# Nanobody mutants against Legionella pneumophila lpp0255

The target was the UPF0145 protein lpp0255 from Legionella pneumophila.

Target sequence: MTMMITTGNSFDGKVIKQCLGIVRGIVVRSPTISQGLMGGLKSIVGGKIGAYSQMCEHAREEAFQLMIEHAQALNANGIIAMRYDTGEIGQAGTEVLCYGTAVII

Starting nanobody, numbered sequentially along the chain: EVQLVESGGGLVQPGGSLRLSCAASGFTFSDYLMSWVRQAPGKGLEWIGRISRRGYTAYNPSLKSLVTISRDNSKNTLYLQMNSLRAEDTATYYCARDDFKIDSNGNLVLVPTYWGQGTTVTVSS

The two are predicted to dock like this:
């Protein structure tokens, strides 16, 4: 059985049989780990934008995978209205949230 | 380079139990969701279930009472525990790595993409 995911509210040609509720994944990046990695990469290669992009992509992938795990716990085969969000949590670091509505299609 | 090798198949009596293993190599096993799929002789593929990176499972509803999927990320190994086996469970059992693909409508779809060779389970008296 496949799992389908969209940022839209429906899948073309599919009928949503049941809404199973909100699913989400949340990751907080530590500023200490980020500062250490970013500082080292900046000084070596000058490719600081690439290093930031790689760290952001890792956090987004983790949050996405946690959302998938939540959906699997509900035995969903689809996720609609998928979104990412991010925010600062003071000295604790940066929060990355991935969420959506789990469904059966 | 991606390699999946199933083992543990064989002959088992009705009502028996069997644990299948899948050894993974050529990729970072702990980063991927994994599936078990089976094919009975003369029949199509039947998805058994999927396990997330941290062990959350989803099962084919018709099989959920008969099977348990687990993984050991430190050993790069996926497992399928089968209980109360019946003759209709006779099949070749495959493990597969699930990947996200983009379908023709632009949706992300999580599908089995790299497959092992399979291990055969025969349930017979």

All structures and binding effects described here were computed, and none was measured.

## Y56→V

Binder Y56, in CDR2, lay against E69 on a target helix and hydrogen-bonded through its backbone to Q72. In the Y56→V mutant, the predicted interaction was strengthened. Valine kept those contacts and also nestled against target Q72 and A73, suggesting that a compact, branched side chain fitted the helix better than a ring. This mutant became the template, the base for further mutations until bettered.

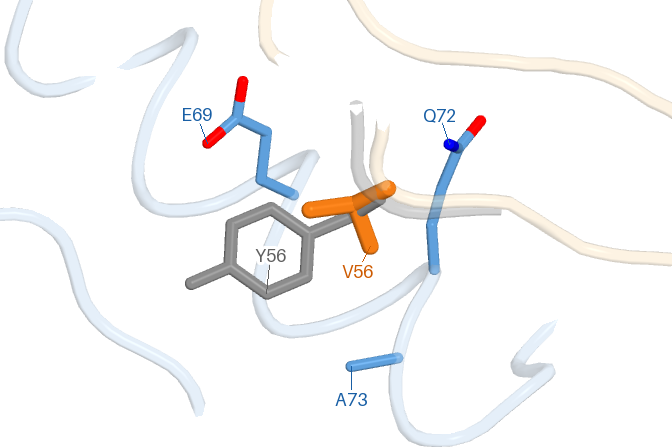
Y56→V, with the old side chain in gray, the new one in orange and target E69, Q72 and A73 in blue. Only one of the repeated predictions is pictured each time, with dashes for its possible hydrogen bonds; the text counts only contacts that most of the models share.

## V111→T

In CDR3, V111 rested against target T2. The V111→T mutant was predicted to be a stronger binder than the template and was carried forward. Threonine touched the same residue, so the contacts did not explain the gain, although a hydroxyl on a side chain of similar shape may have suited this polar neighbor.

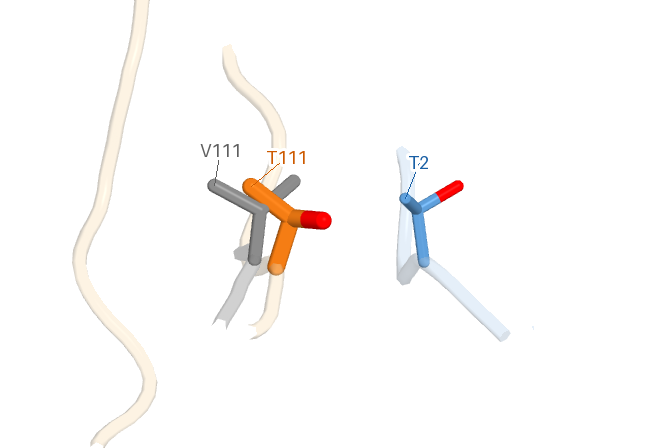
V111→T beside target T2.

## A58→Y

A58, in CDR2, sat against target Q72. With A58→Y, predicted affinity fell sharply. The mutant could not be placed reliably on the target, possibly because a ring did not fit where a methyl group had been.

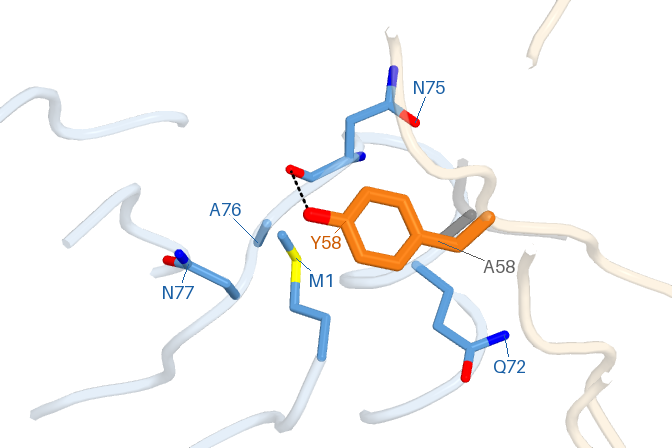
A58→Y with target M1, Q72, N75, A76 and N77.

## A58→L

Leucine replaced the same alanine beside target Q72. Of the template and this mutant, the better predicted binder was the template. L58 reached target Q72 and N75, and binder R53 gained a salt bridge to E62. However, binder R50 no longer leaned on Q72, and binder Y59 lost its backbone hydrogen bond to N75. As with tyrosine, extra bulk probably crowded the neighbors.

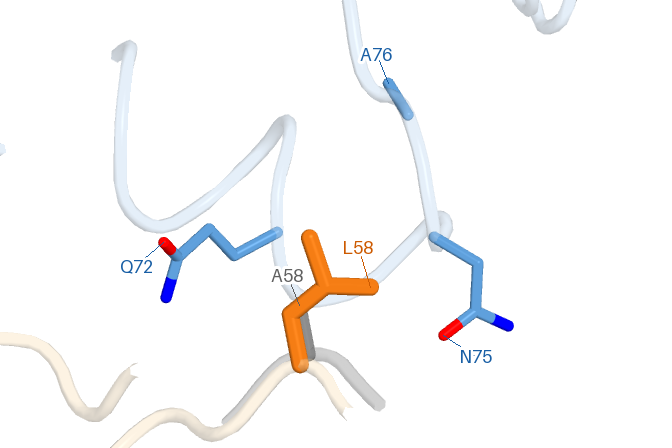
A58→L with target Q72, N75 and A76.

## S52→H

S52, in CDR2, touched and hydrogen-bonded to target E69. Here S52→H lowered predicted binding. Histidine contacted target Q65, I68 and E69 and hydrogen-bonded to the side chain and backbone of Q65, but no longer to E69. Packing was also lost between binder R54 and E69, and between binder F100 and I68. The ring seemed to make its contacts at the expense of the surrounding fit.

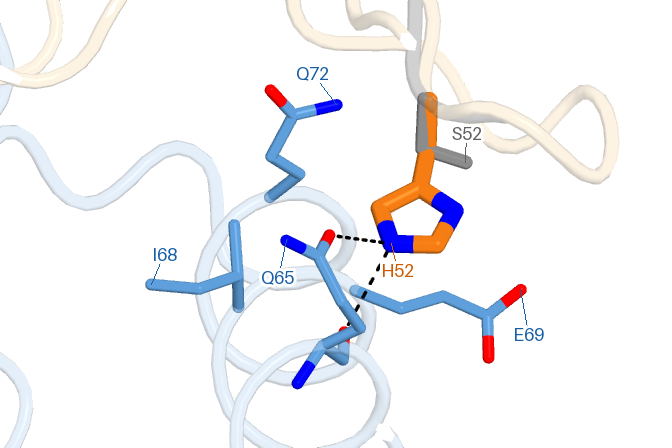
S52→H with target Q65, I68, E69 and Q72.

## R50→Q and L110→W

R50, in CDR2, hydrogen-bonded to the backbone of target M1 and lay against Q72, while L110, in CDR3, paired backbone to backbone with target M3. Once both were mutated, the predicted interaction was severely undermined, and no dependable binding geometry emerged. Glutamine may have lacked the reach, or tryptophan the room.

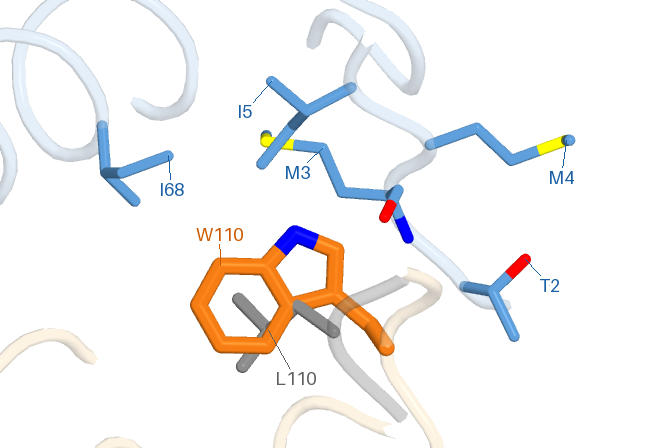
L110→W, overlaid on the template's pose, with target T2, M3, M4, I5 and I68.

## S52→N

Asparagine replaced the CDR2 serine that hydrogen-bonded to target E69. In this mutant, the predicted interaction was greatly weakened, and the binder's position became uncertain. Asparagine and histidine can both donate hydrogen bonds, so serine's advantage probably lay in doing so within very little space.

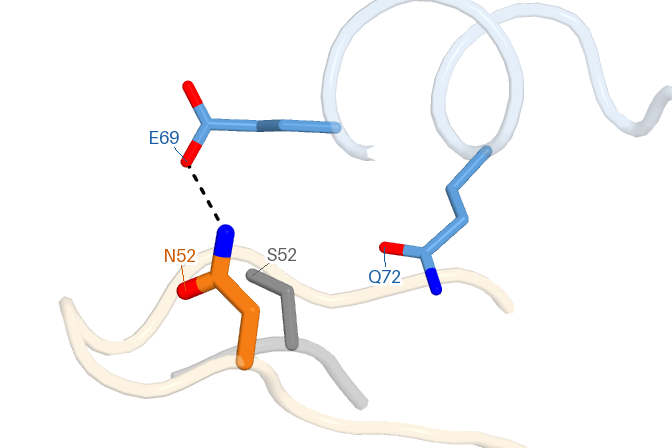
S52→N with target E69 and Q72.

## F100→I

F100, in CDR3, made hydrophobic contact with F64 and I68 on the target helix. The F100→I mutant was predicted to bind about as well as the template, which was retained. Isoleucine kept contact with F64 alone, while binder L110 gained packing against target M3. An aromatic ring therefore seemed dispensable here.

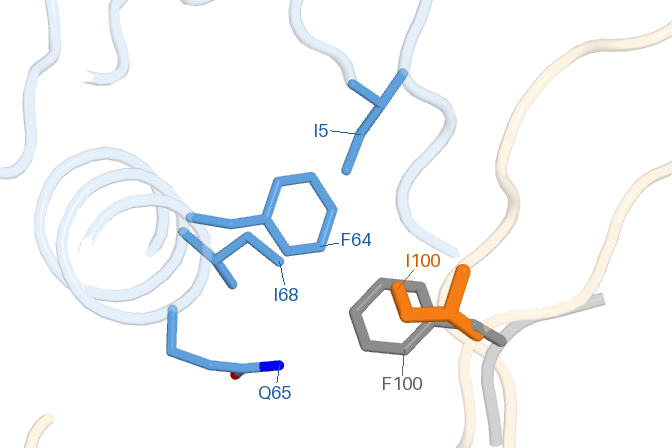
F100→I with target I5, F64, Q65 and I68.

## V56→G

Binder V56 fitted against target E69, Q72 and A73, with a backbone hydrogen bond to Q72. With V56→G, predicted affinity dropped steeply. Glycine's backbone bonded to E69 and Q72, but the packing vanished, as did the salt bridge from binder R54 to E69 and the hydrogen bond from binder Y59 to target N75. Valine probably both covered the helix and steadied CDR2, which flexible glycine could not do.

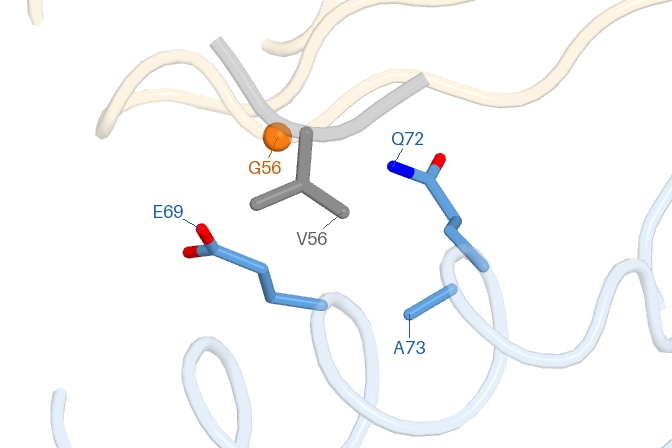
V56→G with target E69, Q72 and A73.

## L33→W and R53→T

L33, in CDR1, only grazed target Q65, I68 and Q72, and R53, in CDR2, lay against Q65. Between the template and this double mutant, the prediction favored the template. Both new residues hydrogen-bonded to Q65, W33 pressed against target Q65, I68 and E69, and binder R54 reached target L66. Yet binder R50 and V56 lost their hold on Q72, which may have outweighed the gains. Neither mutation's share could be separated.

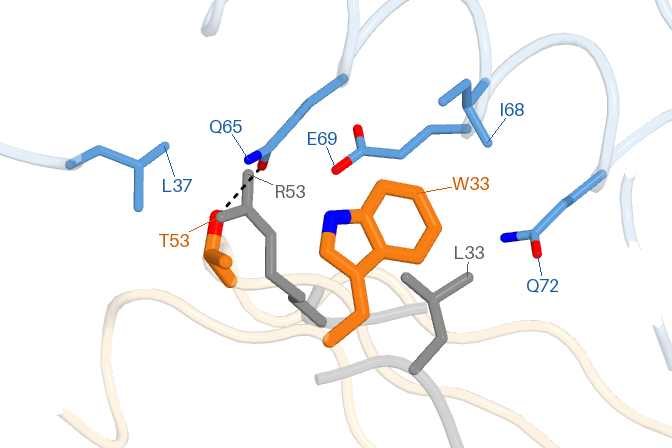
L33→W and R53→T with target L37, Q65, I68, E69 and Q72.

## I51→H and V56→Q

Within CDR2, I51 brushed target Q72, while V56 contacted E69, Q72 and A73. Together, I51→H and V56→Q greatly lowered predicted binding and left no trustworthy model of the complex. Exchanging hydrophobic side chains for polar ones might have disturbed the loop's shape or its fit to the helix, and either mutation could have been responsible.

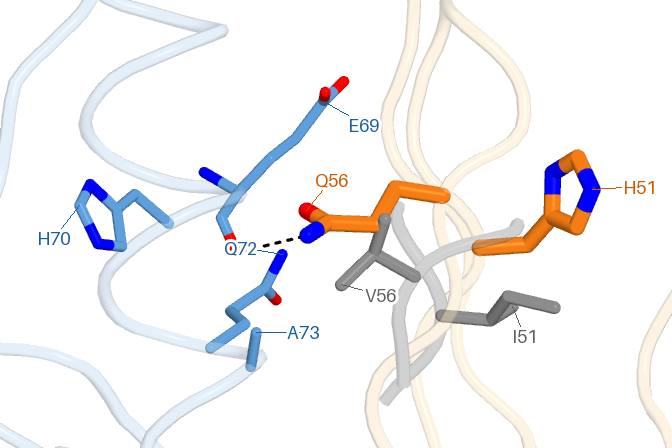
V56→Q and I51→H with target E69, H70, Q72 and A73.

## L33→Y and T111→V

Binder L33 lay just within reach of target Q65, I68 and Q72, and binder T111 touched target T2. Once both mutations were made, the predicted interaction was badly undermined, with no clear placement on the target. Valine at 111 had already fared worse than threonine. A ring at 33 may have added crowding, but it was not tested alone.

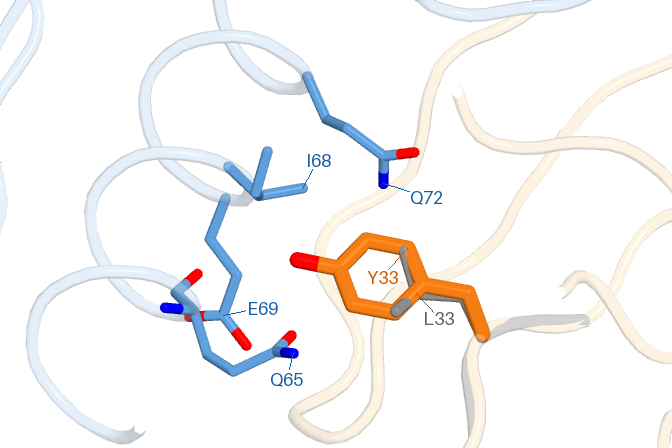
L33→Y, overlaid on the template's pose, with target Q65, I68, E69 and Q72.

## L110→M and T111→Y

These CDR3 neighbors ran along the target's N-terminal segment, L110 bonding to the backbone of M3 and T111 resting on T2. In the double mutant, the predicted interaction was much weaker. Its arrangement on the target was unresolved, so no contacts showed which mutation was at fault.

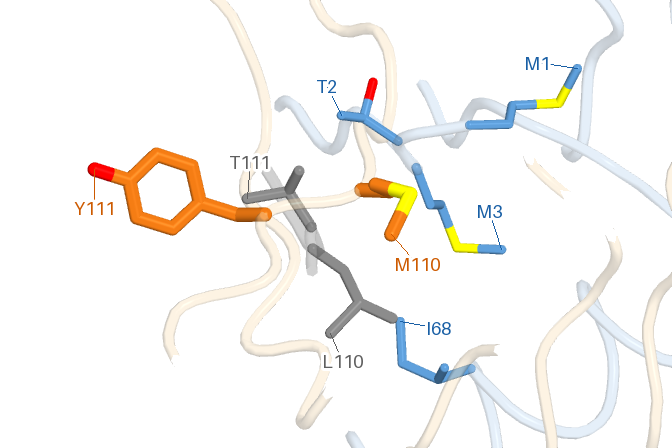
L110→M and T111→Y, overlaid on the template's pose, with target M1, T2, M3 and I68.

## N107→R and L110→D

N107, in CDR3, touched target M4 and F11, and binder L110 paired with the backbone of target M3. The double mutant was predicted to be a far weaker binder than the template, without a credible bound position. Both mutations brought charge near hydrophobic target residues, and the cost of shedding water from either could have explained the loss.

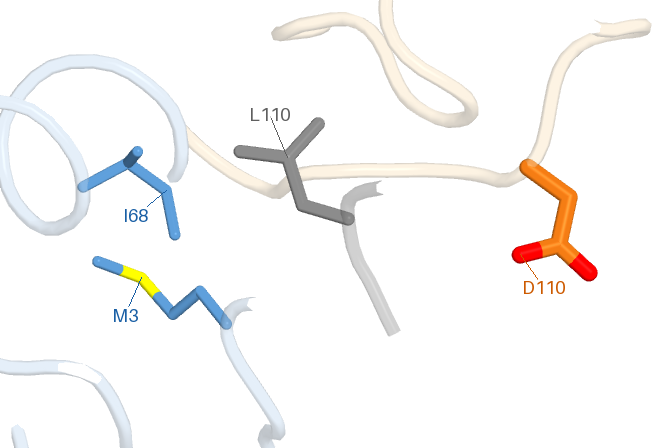
L110→D, overlaid on the template's pose, with target M3 and I68.

## L110→M

This mutant changed only binder L110, the backbone partner of target M3. With L110→M, predicted affinity fell a long way. Methionine kept the backbone hydrogen bond and added packing against M3, while binder F100 lost contact with target I68. These small shifts did not explain so large a loss, though leucine's branched shape may have mattered. This mutation could have accounted for the earlier result with T111→Y.

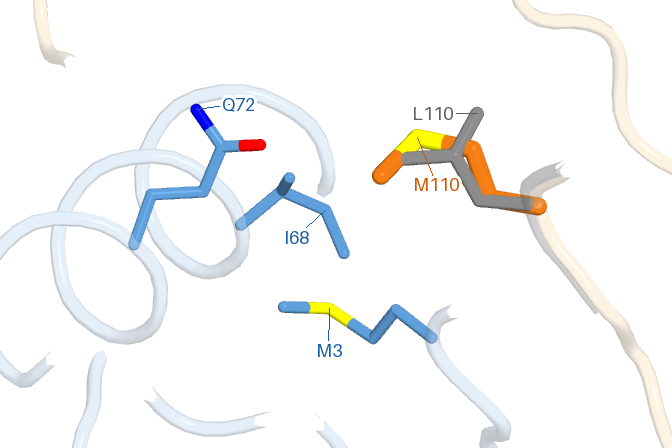
L110→M with target M3, I68 and Q72.

## D31→K and N107→Y

D31, in CDR1, had no consistent contact with the target, while binder N107 touched target M4 and F11. Here the pair raised predicted binding, and the mutant became the template. Y107 spread across target M4, T6, F11 and D12 and hydrogen-bonded to the backbone of D12, and binder F100 gained contact with target I5. K31 still had no lasting partner. A broad ring with a polar tip plausibly suited this mixed surface, but neither mutation was isolated, and the charge reversal at 31 may have contributed.

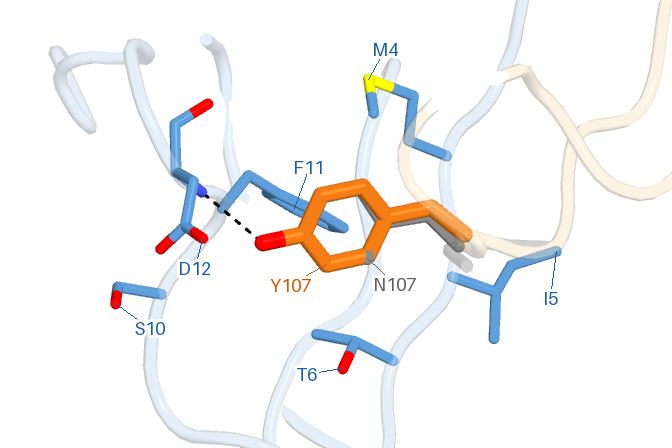
N107→Y with target M4, I5, T6, S10, F11 and D12.

## R50→T and L108→Y

Binder R50 spanned target M1 and Q72. L108, in CDR3, paired with the backbone of target I5 and tucked against I5 and F64. Once R50→T and L108→Y were made, the predicted interaction was strongly undermined, and the complex could not be modelled with confidence. Threonine may have been too short to reach M1, or tyrosine too large for the space between strand and helix.

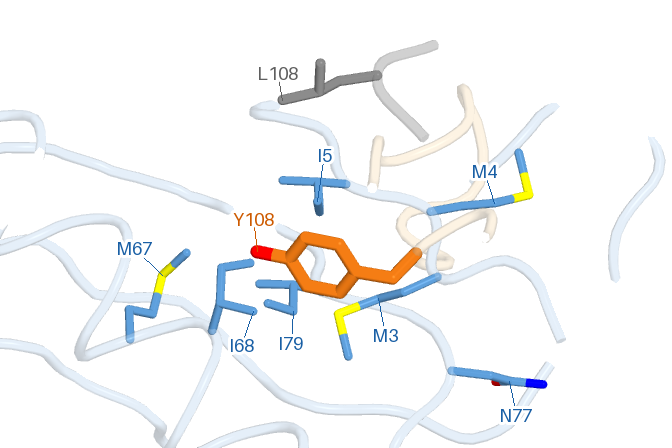
L108→Y, overlaid on the template's pose, with target M3, M4, I5, M67, I68, N77 and I79.

## R50→I and R53→N

Of these CDR2 arginines, R50 bonded to the backbone of target M1 and touched Q72, and R53 rested on Q65. The template was by far the better predicted binder, and the mutant had no well-defined position on the target. Isoleucine cannot form arginine's side-chain hydrogen bond, though either mutation might have contributed.

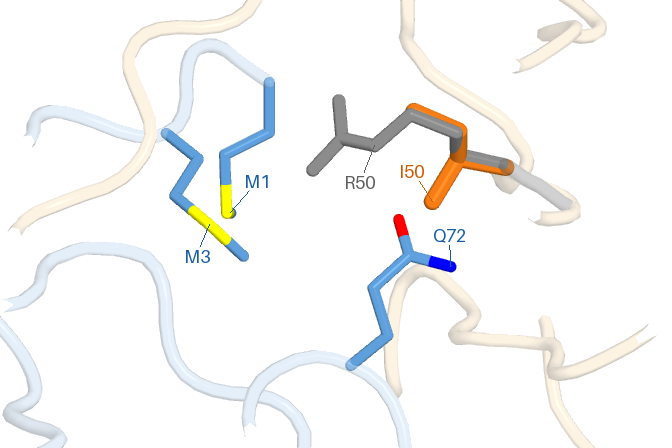
R50→I, overlaid on the template's pose, with target M1, M3 and Q72.

## R53→N

Binder R53, lying against target Q65, was then mutated alone. Here R53→N lowered predicted binding. Asparagine gave up Q65 and only skimmed target E69, probably for lack of length. The loss was milder than in the preceding pair, implying that R50→I had done additional harm.

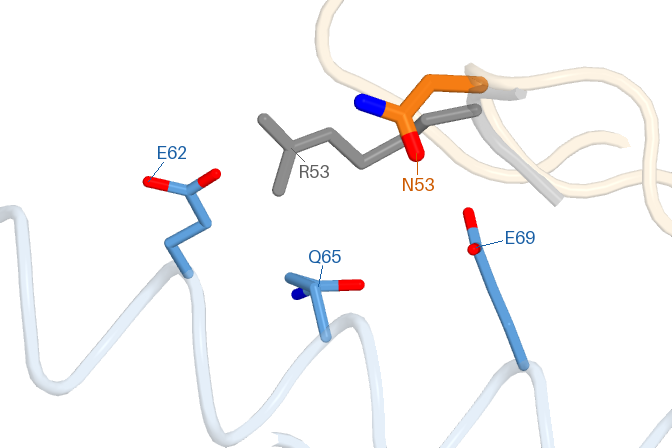
R53→N with target E62, Q65 and E69.

## Y56→V, V111→T, D31→K and N107→Y together

The best design carried these four mutations and was predicted to bind far better than the starting nanobody.

Final sequence: EVQLVESGGGLVQPGGSLRLSCAASGFTFSKYLMSWVRQAPGKGLEWIGRISRRGVTAYNPSLKSLVTISRDNSKNTLYLQMNSLRAEDTATYYCARDDFKIDSNGYLVLTPTYWGQGTTVTVSS

Its interface was modelled with confidence. It included a hydrogen bond from binder T111 to target T2, a possible reason for threonine's advantage over valine.

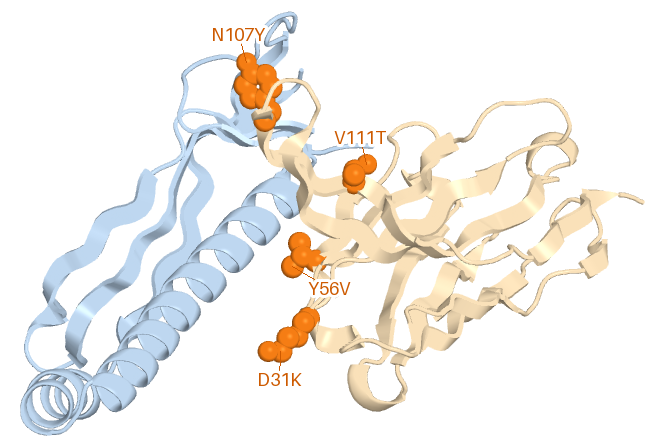
The whole final complex, with the target in pale blue, the binder in pale orange and the side chains that differ from the start as orange spheres.

## What the target wants from a binder

Along the target helix, the predictions favored a close-fitting CDR2: a small hydrogen-bonding serine at 52 against E69, a compact valine at 56 over E69, Q72 and A73, and alanine at 58 beside Q72. Long arginines supplied reach, R53 to target Q65, R54 to a salt bridge with E69, and R50 to M1 and Q72, although R50 was only ever mutated alongside another residue.

Along the target's N-terminal strand, they favored CDR3 backbone pairing through leucines at 108 and 110, a small polar threonine at 111 beside target T2, and tyrosine at 107, tested only with K31, across the strand and adjoining loop. Binder position 100 accepted either phenylalanine or isoleucine against target F64. Binder W47, R54, Y59 and V109 also made contacts but were never varied.

The predictions argued against added bulk at binder positions 52 and 58, glycine at 56, a shorter side chain at 53, and replacing L110 even with methionine. Every pair that removed R50 or put a ring at 33 also fared worse. New contacts did not improve predicted binding when they came at the cost of the existing hold on target E69 and Q72.